# Substitutions in a minibinder against interleukin-1

The target was interleukin-1 from Artiodactyla, possibly a single domain of it.

Target sequence: MAHPMLQKYPSYHHIRDSWQMVWVVKGNSLIAVPSSNNVEPVILSLIACRDMEFHEEGKGTPHYMGIKDKNLCLYCTEIQGYPTLQLKEEDIMNLYSKPRGEKHFLFHRSDEGSTVVFQSVSYPGWFIATSSEAGQPVTLTKERGTAKSTNYYLEGGL

Starting sequence of the 88-residue minibinder: MTEQQEKNVIKMLQAIAELIFEEKRKGLRGSVEYRYLLQAYQHFMDIYVAGPDFSPKLPELEGPTEQEKENVKRMQARVLRRYRRKLQ

Backbone model:
């Protein structure tokens, strides 16, 4: 019953949270900010991992997540005991092309209604999250449905 | 690869994925069979990604089109890069 998503190249998306914030790169971080004419939102690159080791029934398909045209990918690592989201300089197609998946670059992508949710493959139960406060970093959280949102609208066609 | 050949490769990928999930349900992720299934999936993914020039037979009348030649060159560059790492 499992149907892995088959991709040869990334799909490209604008991303928004429930407060209509978009993502921007600032320094080495992703920041959620209100959309405006002076903001250049990132274009998210998504490609399904082709290493079936990381595909699990009942979980979303594992994906690499990158920032189009910036050679940056989302990466999870533990800092001082806490799973932490980082941006790493990496070509998403280099990750995709490797014979073995790069676990710390992978996120399970799941649909919840018209939104998507991204769960770290390396740190089960930890989700990409944004705060209701503008200008805060995109982070990981273990507690969904509290002060941070884990649900995102992907707007395709770019 | 023709549209039908691509559909067949997709079916093979789906069948191999189902076998991989069956091994996962059995708790057999350390077995040689599981590893072979993962490798098989990767090989068919390589065929799928290689695109239109996957054909074991050479045309007897015409050579490949210019687009087919370009696709093969791109695939060859990727494969040769991998082999150069192994041969050094």
């Amino acid at each position: 019953m499992a149907h892995p998503m088959l991709q040869k190249y990334p799909s490209y998306h604008h991303i928004r949270d429930s407060w209509q914030m978009v993502w921007v790169v600032k320094g080495n971080s992703l920041i959620a900010v209100p959309s405006s004419n002076n903001v250049e939102p990132v274009i998210l690159s998504l490609i399904a991992c082709r290493d079936m080791e990381f595909h699990e029934e009942g979980k979303g398909t594992p994906h690499y997540m990158g920032i189009k045209d910036k050679n940056l990918c989302l990466y999870c690592t533990e800092i001082q005991g806490y799973p932490t989201l980082q941006l790493k300089e990496e070509d998403i197609m280099n990750l995709y092309s490797k014979p073995r998946g790069e676990k710390h670059f992978l996120f399970h992508r799941s649909d919840e209604g018209s939104t998507v949710v991204f769960q770290s493959v390396s740190y089960p139960g930890w989700f990409i999250a944004t705060s209701s406060e503008a200008g805060q970093p995109v982070t990981l959280t273990k507690e969904r449905g509290t002060a941070k949102s884990t649900n995102y609208y992907l707007e395709g066609g770019l | 690869m023709t549209e039908q050949q691509e559909k067949n490769v997709i079916k093979m990928l789906q069948a191999i994925a189902e076998l991989i999930f069956e091994e996962k349900r059995k708790g057999l992720r350390g077995s040689v069979e599981y590893r072979y299934l993962l490798q098989a999936y990767q090989h068919f993914m390589d065929i799928y990604v290689a695109g239109p020039d996957f054909s074991p037979k050479l045309p007897e009348l015409e050579g490949p089109t210019e687009q087919e030649k370009e696709n093969v060159k791109r695939m060859q560059a990727r494969v040769l890069r991998r082999y150069r790492r192994k041969l050094q």

All structures and effects on binding were computed with a model, not measured.

## L38Y

Binder L38, in helix 2, rested against target M52 and E53 in the starting design. Replacing it with tyrosine was predicted to diminish binding greatly. The mutant could not be placed on the target with confidence, so its contacts were unknown. A rigid phenol ring probably needed more room than the leucine had occupied.

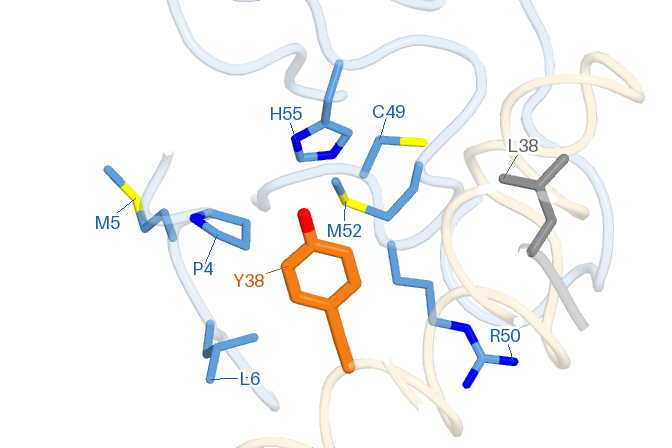
L38Y laid onto the earlier design's pose, with the old side chain in gray, the new one in orange and target residues, including P4, L6, R50, M52 and H55, in blue. Only one of the repeated predictions is pictured each time, with dashes for its possible hydrogen bonds; the text follows the consensus of the predictions, so the two can differ.

## R29L

R29, in the loop after binder helix 1, formed a salt bridge with target E56. With leucine there, the mutant was a far poorer predicted binder than the starting design. No reliable binding mode emerged. Leucine cannot pair with a carboxylate, which suggested that the bridge helped to hold the binder in place.

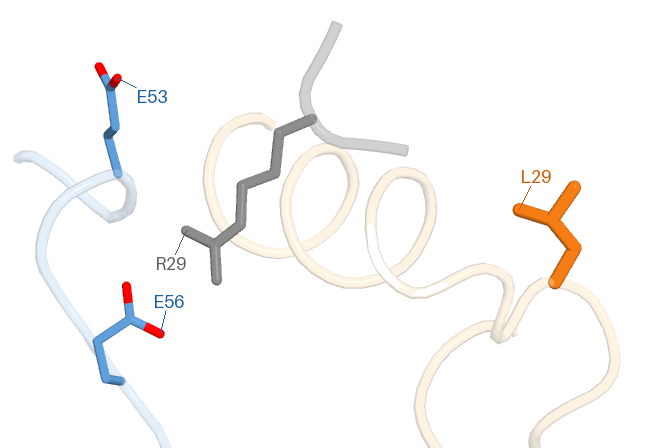
R29L superposed on the earlier design's pose, with target E53 and E56.

## L38A

This substitution cut binder L38, which touched target M52 and E53, back to a methyl side chain. It was predicted to destabilize the complex severely, and the binder's position became uncertain. Alanine was probably too short to reach M52. Together with the tyrosine result, this pointed to a site that needed to be filled but not crowded.

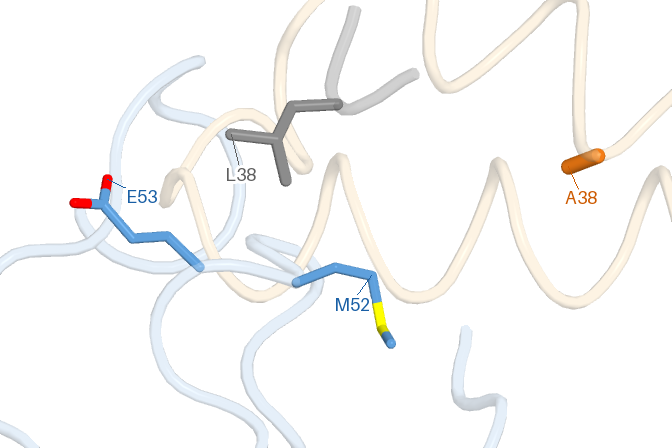
L38A laid onto the earlier design's pose, beside target M52 and E53.

## L38F

Phenylalanine replaced binder L38, offering target M52 and E53 an aromatic ring without tyrosine's hydroxyl. The mutant was far inferior to the starting design by the score and gave no dependable pose. The hydroxyl alone was therefore unlikely to explain the L38Y result, and the bulk or flat shape of the ring was a more plausible cause.

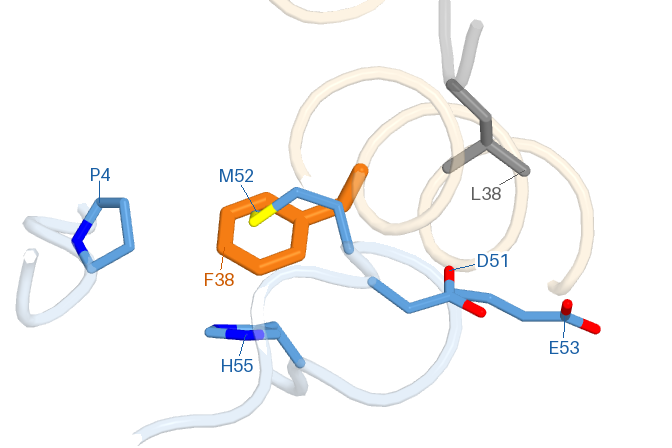
L38F overlaid on the earlier design's pose, with target P4, D51, M52, E53 and H55.

## Y41H

Binder Y41, in helix 2, lay against target M52 and was changed to histidine. The mutant was expected to be a weaker binder than the starting design. H41 still touched M52, but binder L13 lost its contact with target L6, and binder K24 no longer packed against target E53. The smaller, more polar ring may have covered the hydrophobic methionine less well.

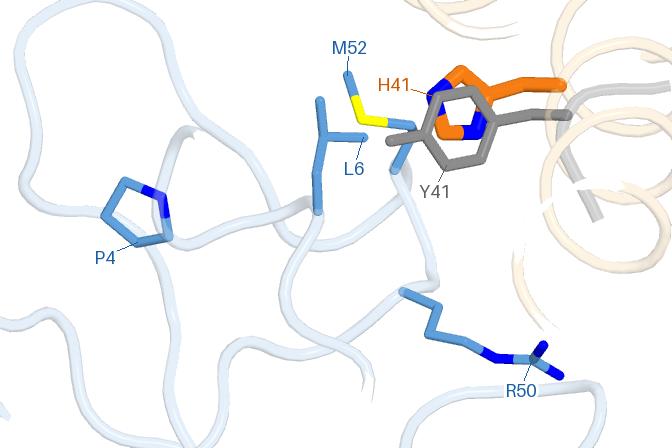
Y41H with target P4, L6, R50 and M52.

## K24R

K24, in binder helix 1, hydrogen-bonded to the backbone of target M52, E53 and H55 and also leaned on E53. Arginine, which keeps the positive charge, was predicted to diminish binding. R24 retained the backbone bonds but not the packing on E53, and binder Q42 lost its hydrogen bond to the backbone of target P99. Lysine's compact ammonium group probably fitted this stretch of backbone better than a broad guanidinium group.

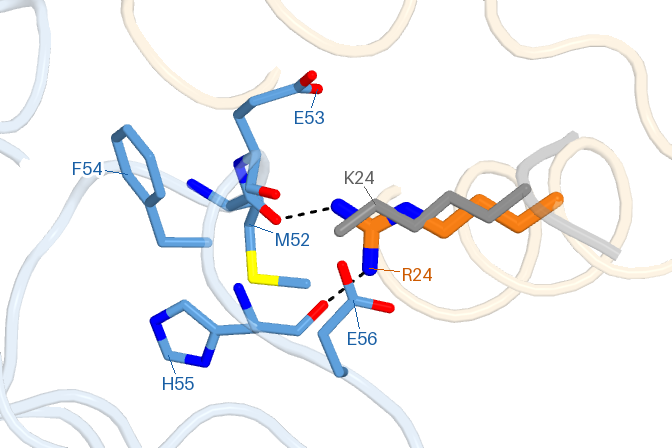
K24R with target M52, E53, F54, H55 and E56.

## K69N

Binder K69, in helix 3, had no persistent contact with the target and was replaced by asparagine. This mutant was a better predicted binder than the starting design and became the current lead, so K69N was carried forward. N69 made no steady contact either. The substitution removed a positive charge, but the interface contacts did not explain the gain.

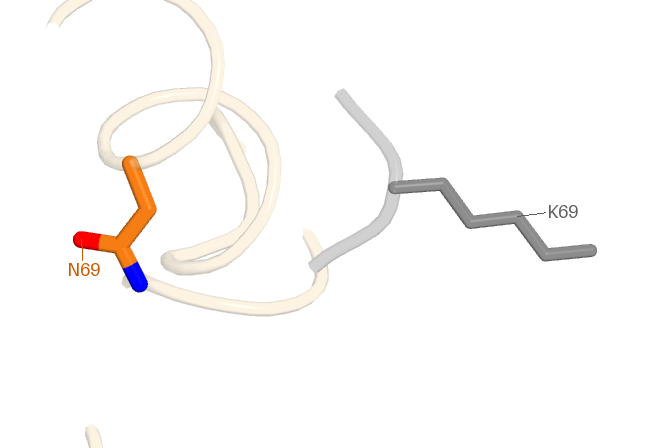
K69N, with the old binder laid onto the new pose and no target residue near enough to draw.

## L38F on the K69N background

Phenylalanine was introduced into the current lead at binder L38, which still sat against target M52 and E53. The substitution was predicted to destabilize the complex greatly. Once more the binder could not be placed reliably, suggesting that K69N had done nothing to make room for a ring.

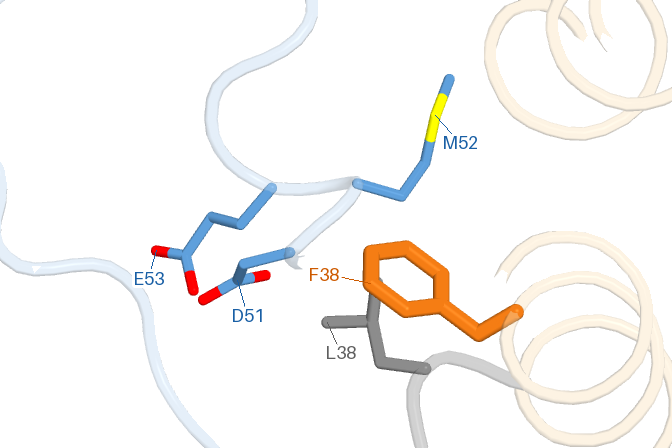
L38F beside target D51, M52 and E53.

## Q42N

In the current lead, Q42 of binder helix 2 rested on target P99. Asparagine keeps the amide while shortening the side chain by one methylene. The mutant was expected to be a much weaker binder, and no trustworthy pose was found. Glutamine's extra reach may have been needed to meet the target loop that carries P99.

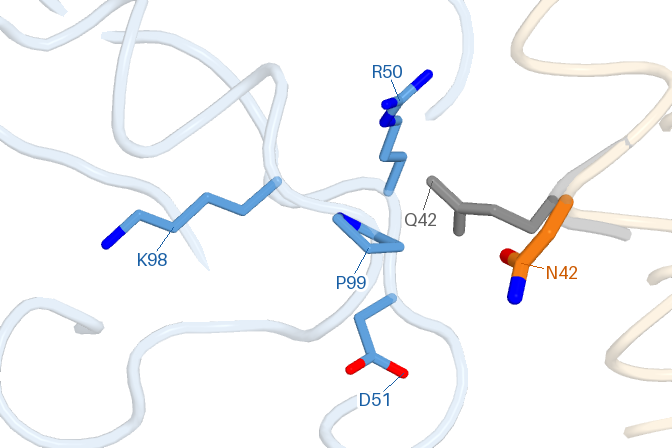
Q42N with target R50, D51, K98 and P99.

## Q14M

Binder Q14, in helix 1, only grazed target H3. Substituting methionine was predicted to boost binding, and the mutant, carrying Q14M and K69N, became the current lead. M14 settled against target L6, while neighboring binder L13 lost its own contact with that residue. A flexible, nonpolar side chain probably suited the target leucine better than a polar amide did.

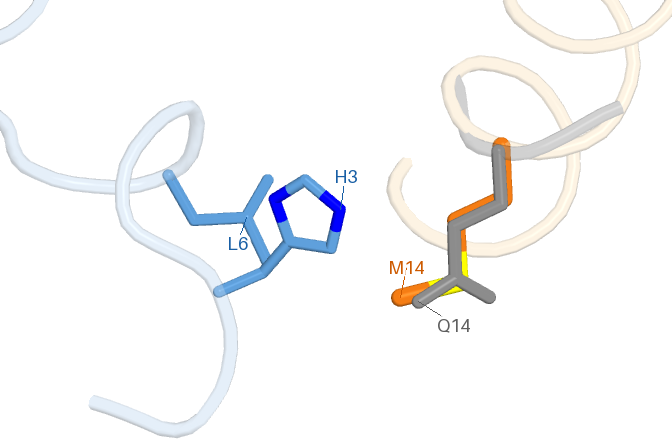
Q14M with target H3 and L6.

## L38F on the Q14M/K69N background

With M14 in place, binder L38 was again exchanged for phenylalanine at its contact with target M52 and E53. The result was a much poorer predicted binder than the current lead. This time a pose was available, in which F38 touched target D51, E53 and R100 but not M52. The ring had apparently traded a hydrophobic partner for charged ones, consistent with a poor fit in the space that leucine filled.

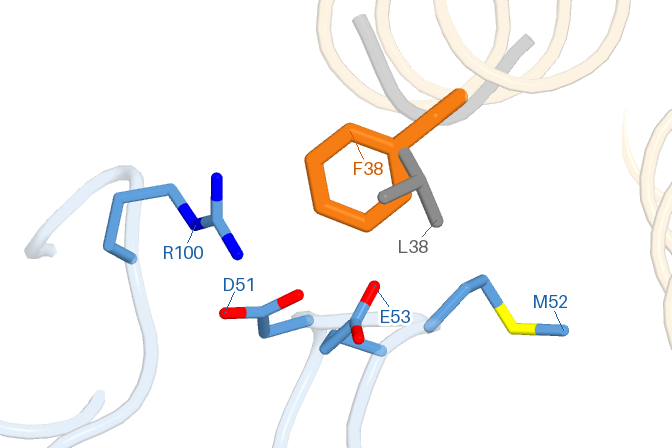
L38F among target D51, M52, E53 and R100.

## R25I

R25, in binder helix 1, lay along target E57 and formed a salt bridge with it. The isoleucine mutant was far inferior to the current lead by the score, and its placement on the target was unresolved. A short, branched, uncharged side chain could supply neither arginine's reach nor its charge, so loss of the pairing with E57 was the likely cause.

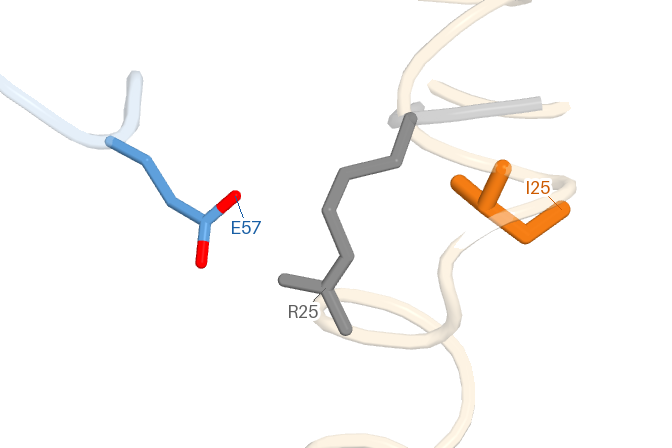
R25I laid onto the earlier design's pose, with target E57.

## N71K

Binder N71, in helix 3, made no lasting contact with the target and was changed to lysine. Predicted binding was essentially unchanged, and the current lead was kept. K71 found no steady partner on the target, which may be why the added charge mattered so little.

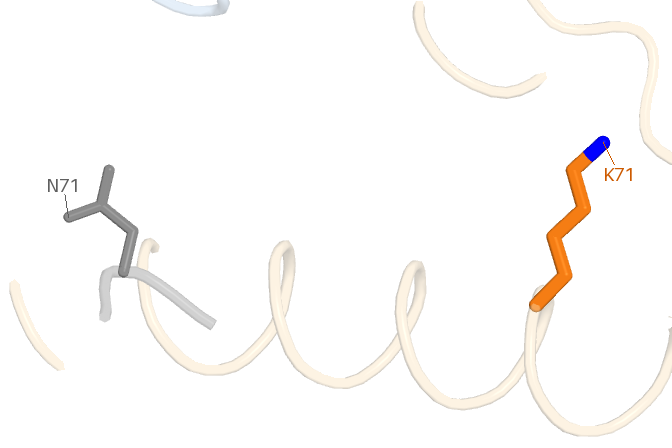
N71K, with the old binder superposed on the new pose and no target residue within drawing range.

## Q67E

Glutamate replaced Q67, another residue of binder helix 3 without a stable target contact. The mutant was about level with the current lead by the score and was not adopted. E67 did not engage the target either, and a negative charge here seemed to be tolerated in this background.

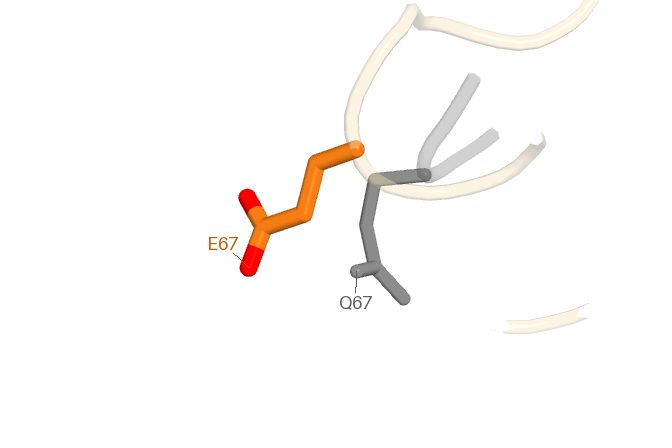
Q67E, with the old binder laid onto the new pose and no target residue close enough to show.

## P64V

Binder P64, in the loop leading into helix 3, had no consistent contact with the target. Changing it to valine was predicted to stabilize the complex greatly, and P64V joined Q14M and K69N in the current lead.

V64 made no steady target contact itself, but binder L13 regained its packing against target L6, and binder M45 now reached L6 as well. Releasing proline's constraint on the backbone may have let the helices settle more closely around that leucine, although the contacts did not show how the effect was transmitted.

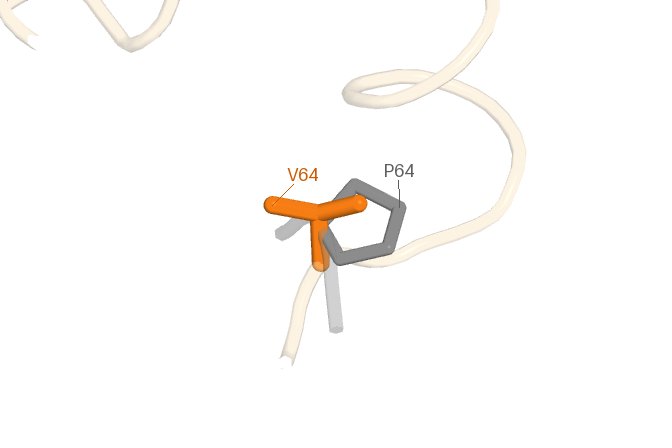
P64V, with the old binder overlaid on the new pose and no target residue near enough to include.

## F21W

F21, in binder helix 1, nestled against target M52, H55 and E57. Enlarging it to tryptophan gave a poorer predicted binder than the current lead.

W21 kept those partners and added target E56. Binder A17 gained a contact with target M52, and binder R35 formed a salt bridge with target E53 while also approaching the like-charged target R100. Packing was lost between binder R25 and target E57, and between binder M45 and target L6. These losses and the possible repulsion may have outweighed the new contacts.

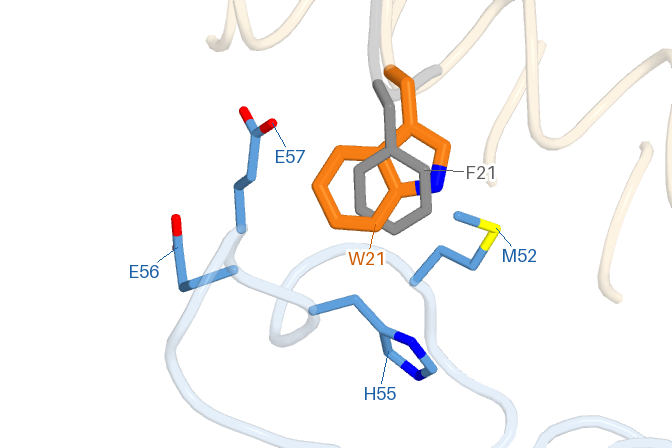
F21W with target M52, H55, E56 and E57.

## R29F

Binder loop residue R29, the salt-bridge partner of target E56, was replaced by phenylalanine. The substitution was predicted to diminish binding sharply relative to the current lead. F29 had no steady hold on the target, and the pose shifted, separating binder L38 from target E53 and binder M45 from target L6. Since leucine had also fared badly here, the position probably depended on arginine's charge more than on bulk.

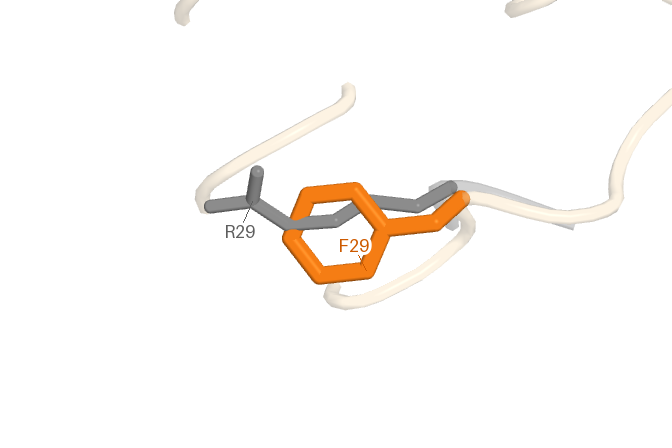
R29F, with the old binder laid onto the new pose and no target residue close enough to draw.

## Q67E on the Q14M/P64V/K69N background

Binder Q67, still without a lasting target contact in helix 3, was changed to glutamate in the lead that now contained V64. The mutant was expected to be a weaker binder and was not kept. E67 made no steady contact, and the only difference at the interface was new packing of binder A17 against target M52, which did not explain the decline. Because Q67E had been neutral earlier, its effect may have depended on the background.

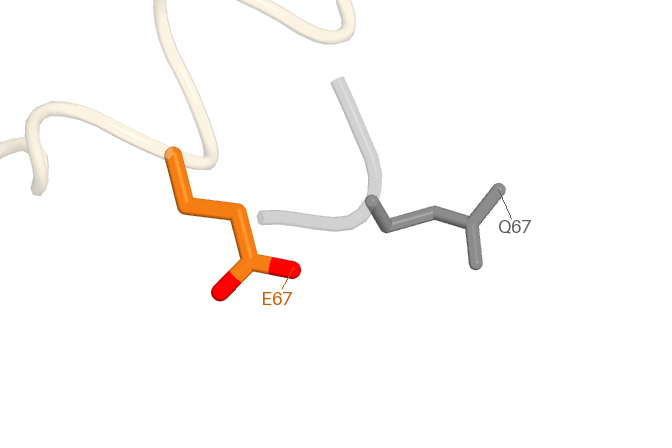
Q67E, with the old binder superposed on the new pose and no target residue near enough to draw.

## The final design and what the target favors

The best design carried Q14M, P64V and K69N. It was a far better predicted binder than the starting design, and its interface was modelled with confidence.

Final sequence: MTEQQEKNVIKMLMAIAELIFEEKRKGLRGSVEYRYLLQAYQHFMDIYVAGPDFSPKLPELEGVTEQENENVKRMQARVLRRYRRKLQ

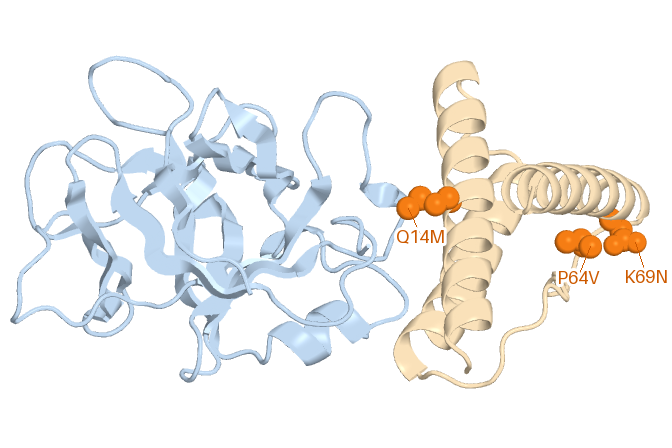
The whole final complex, with the target in pale blue, the binder in pale orange and the side chains that differ from the start as orange spheres.

The predictions favored close hydrophobic packing around target M52 and L6. M52 was covered by binder I20, F21, L38 and Y41, and fit appeared to matter more than size. Leucine was strongly preferred at position 38 over alanine, phenylalanine or tyrosine, while phenylalanine was preferred to tryptophan at 21 and tyrosine to histidine at 41. Target L6 was surrounded by binder I10, L13, M14, M45 and Y48, with methionine favored over glutamine at 14.

Around these patches, the predictions favored long polar side chains on the binder: arginines at 25 and 29 for target E57 and E56, lysine at 24 for the backbone of target M52, E53 and H55, and glutamine at 42 for target P99. Binder E6 and D46 formed salt bridges with target K8 and R50, respectively, and binder V49 touched target Y96, but these positions were not varied.

By these predictions, the changes to avoid were resizing the tested residues around target M52, making binder R25 or R29 hydrophobic, and even the conservative swaps K24R and Q42N. Away from the interface, valine at binder position 64 and asparagine at 69 were favored, showing that residues with no steady target contact could still influence predicted binding.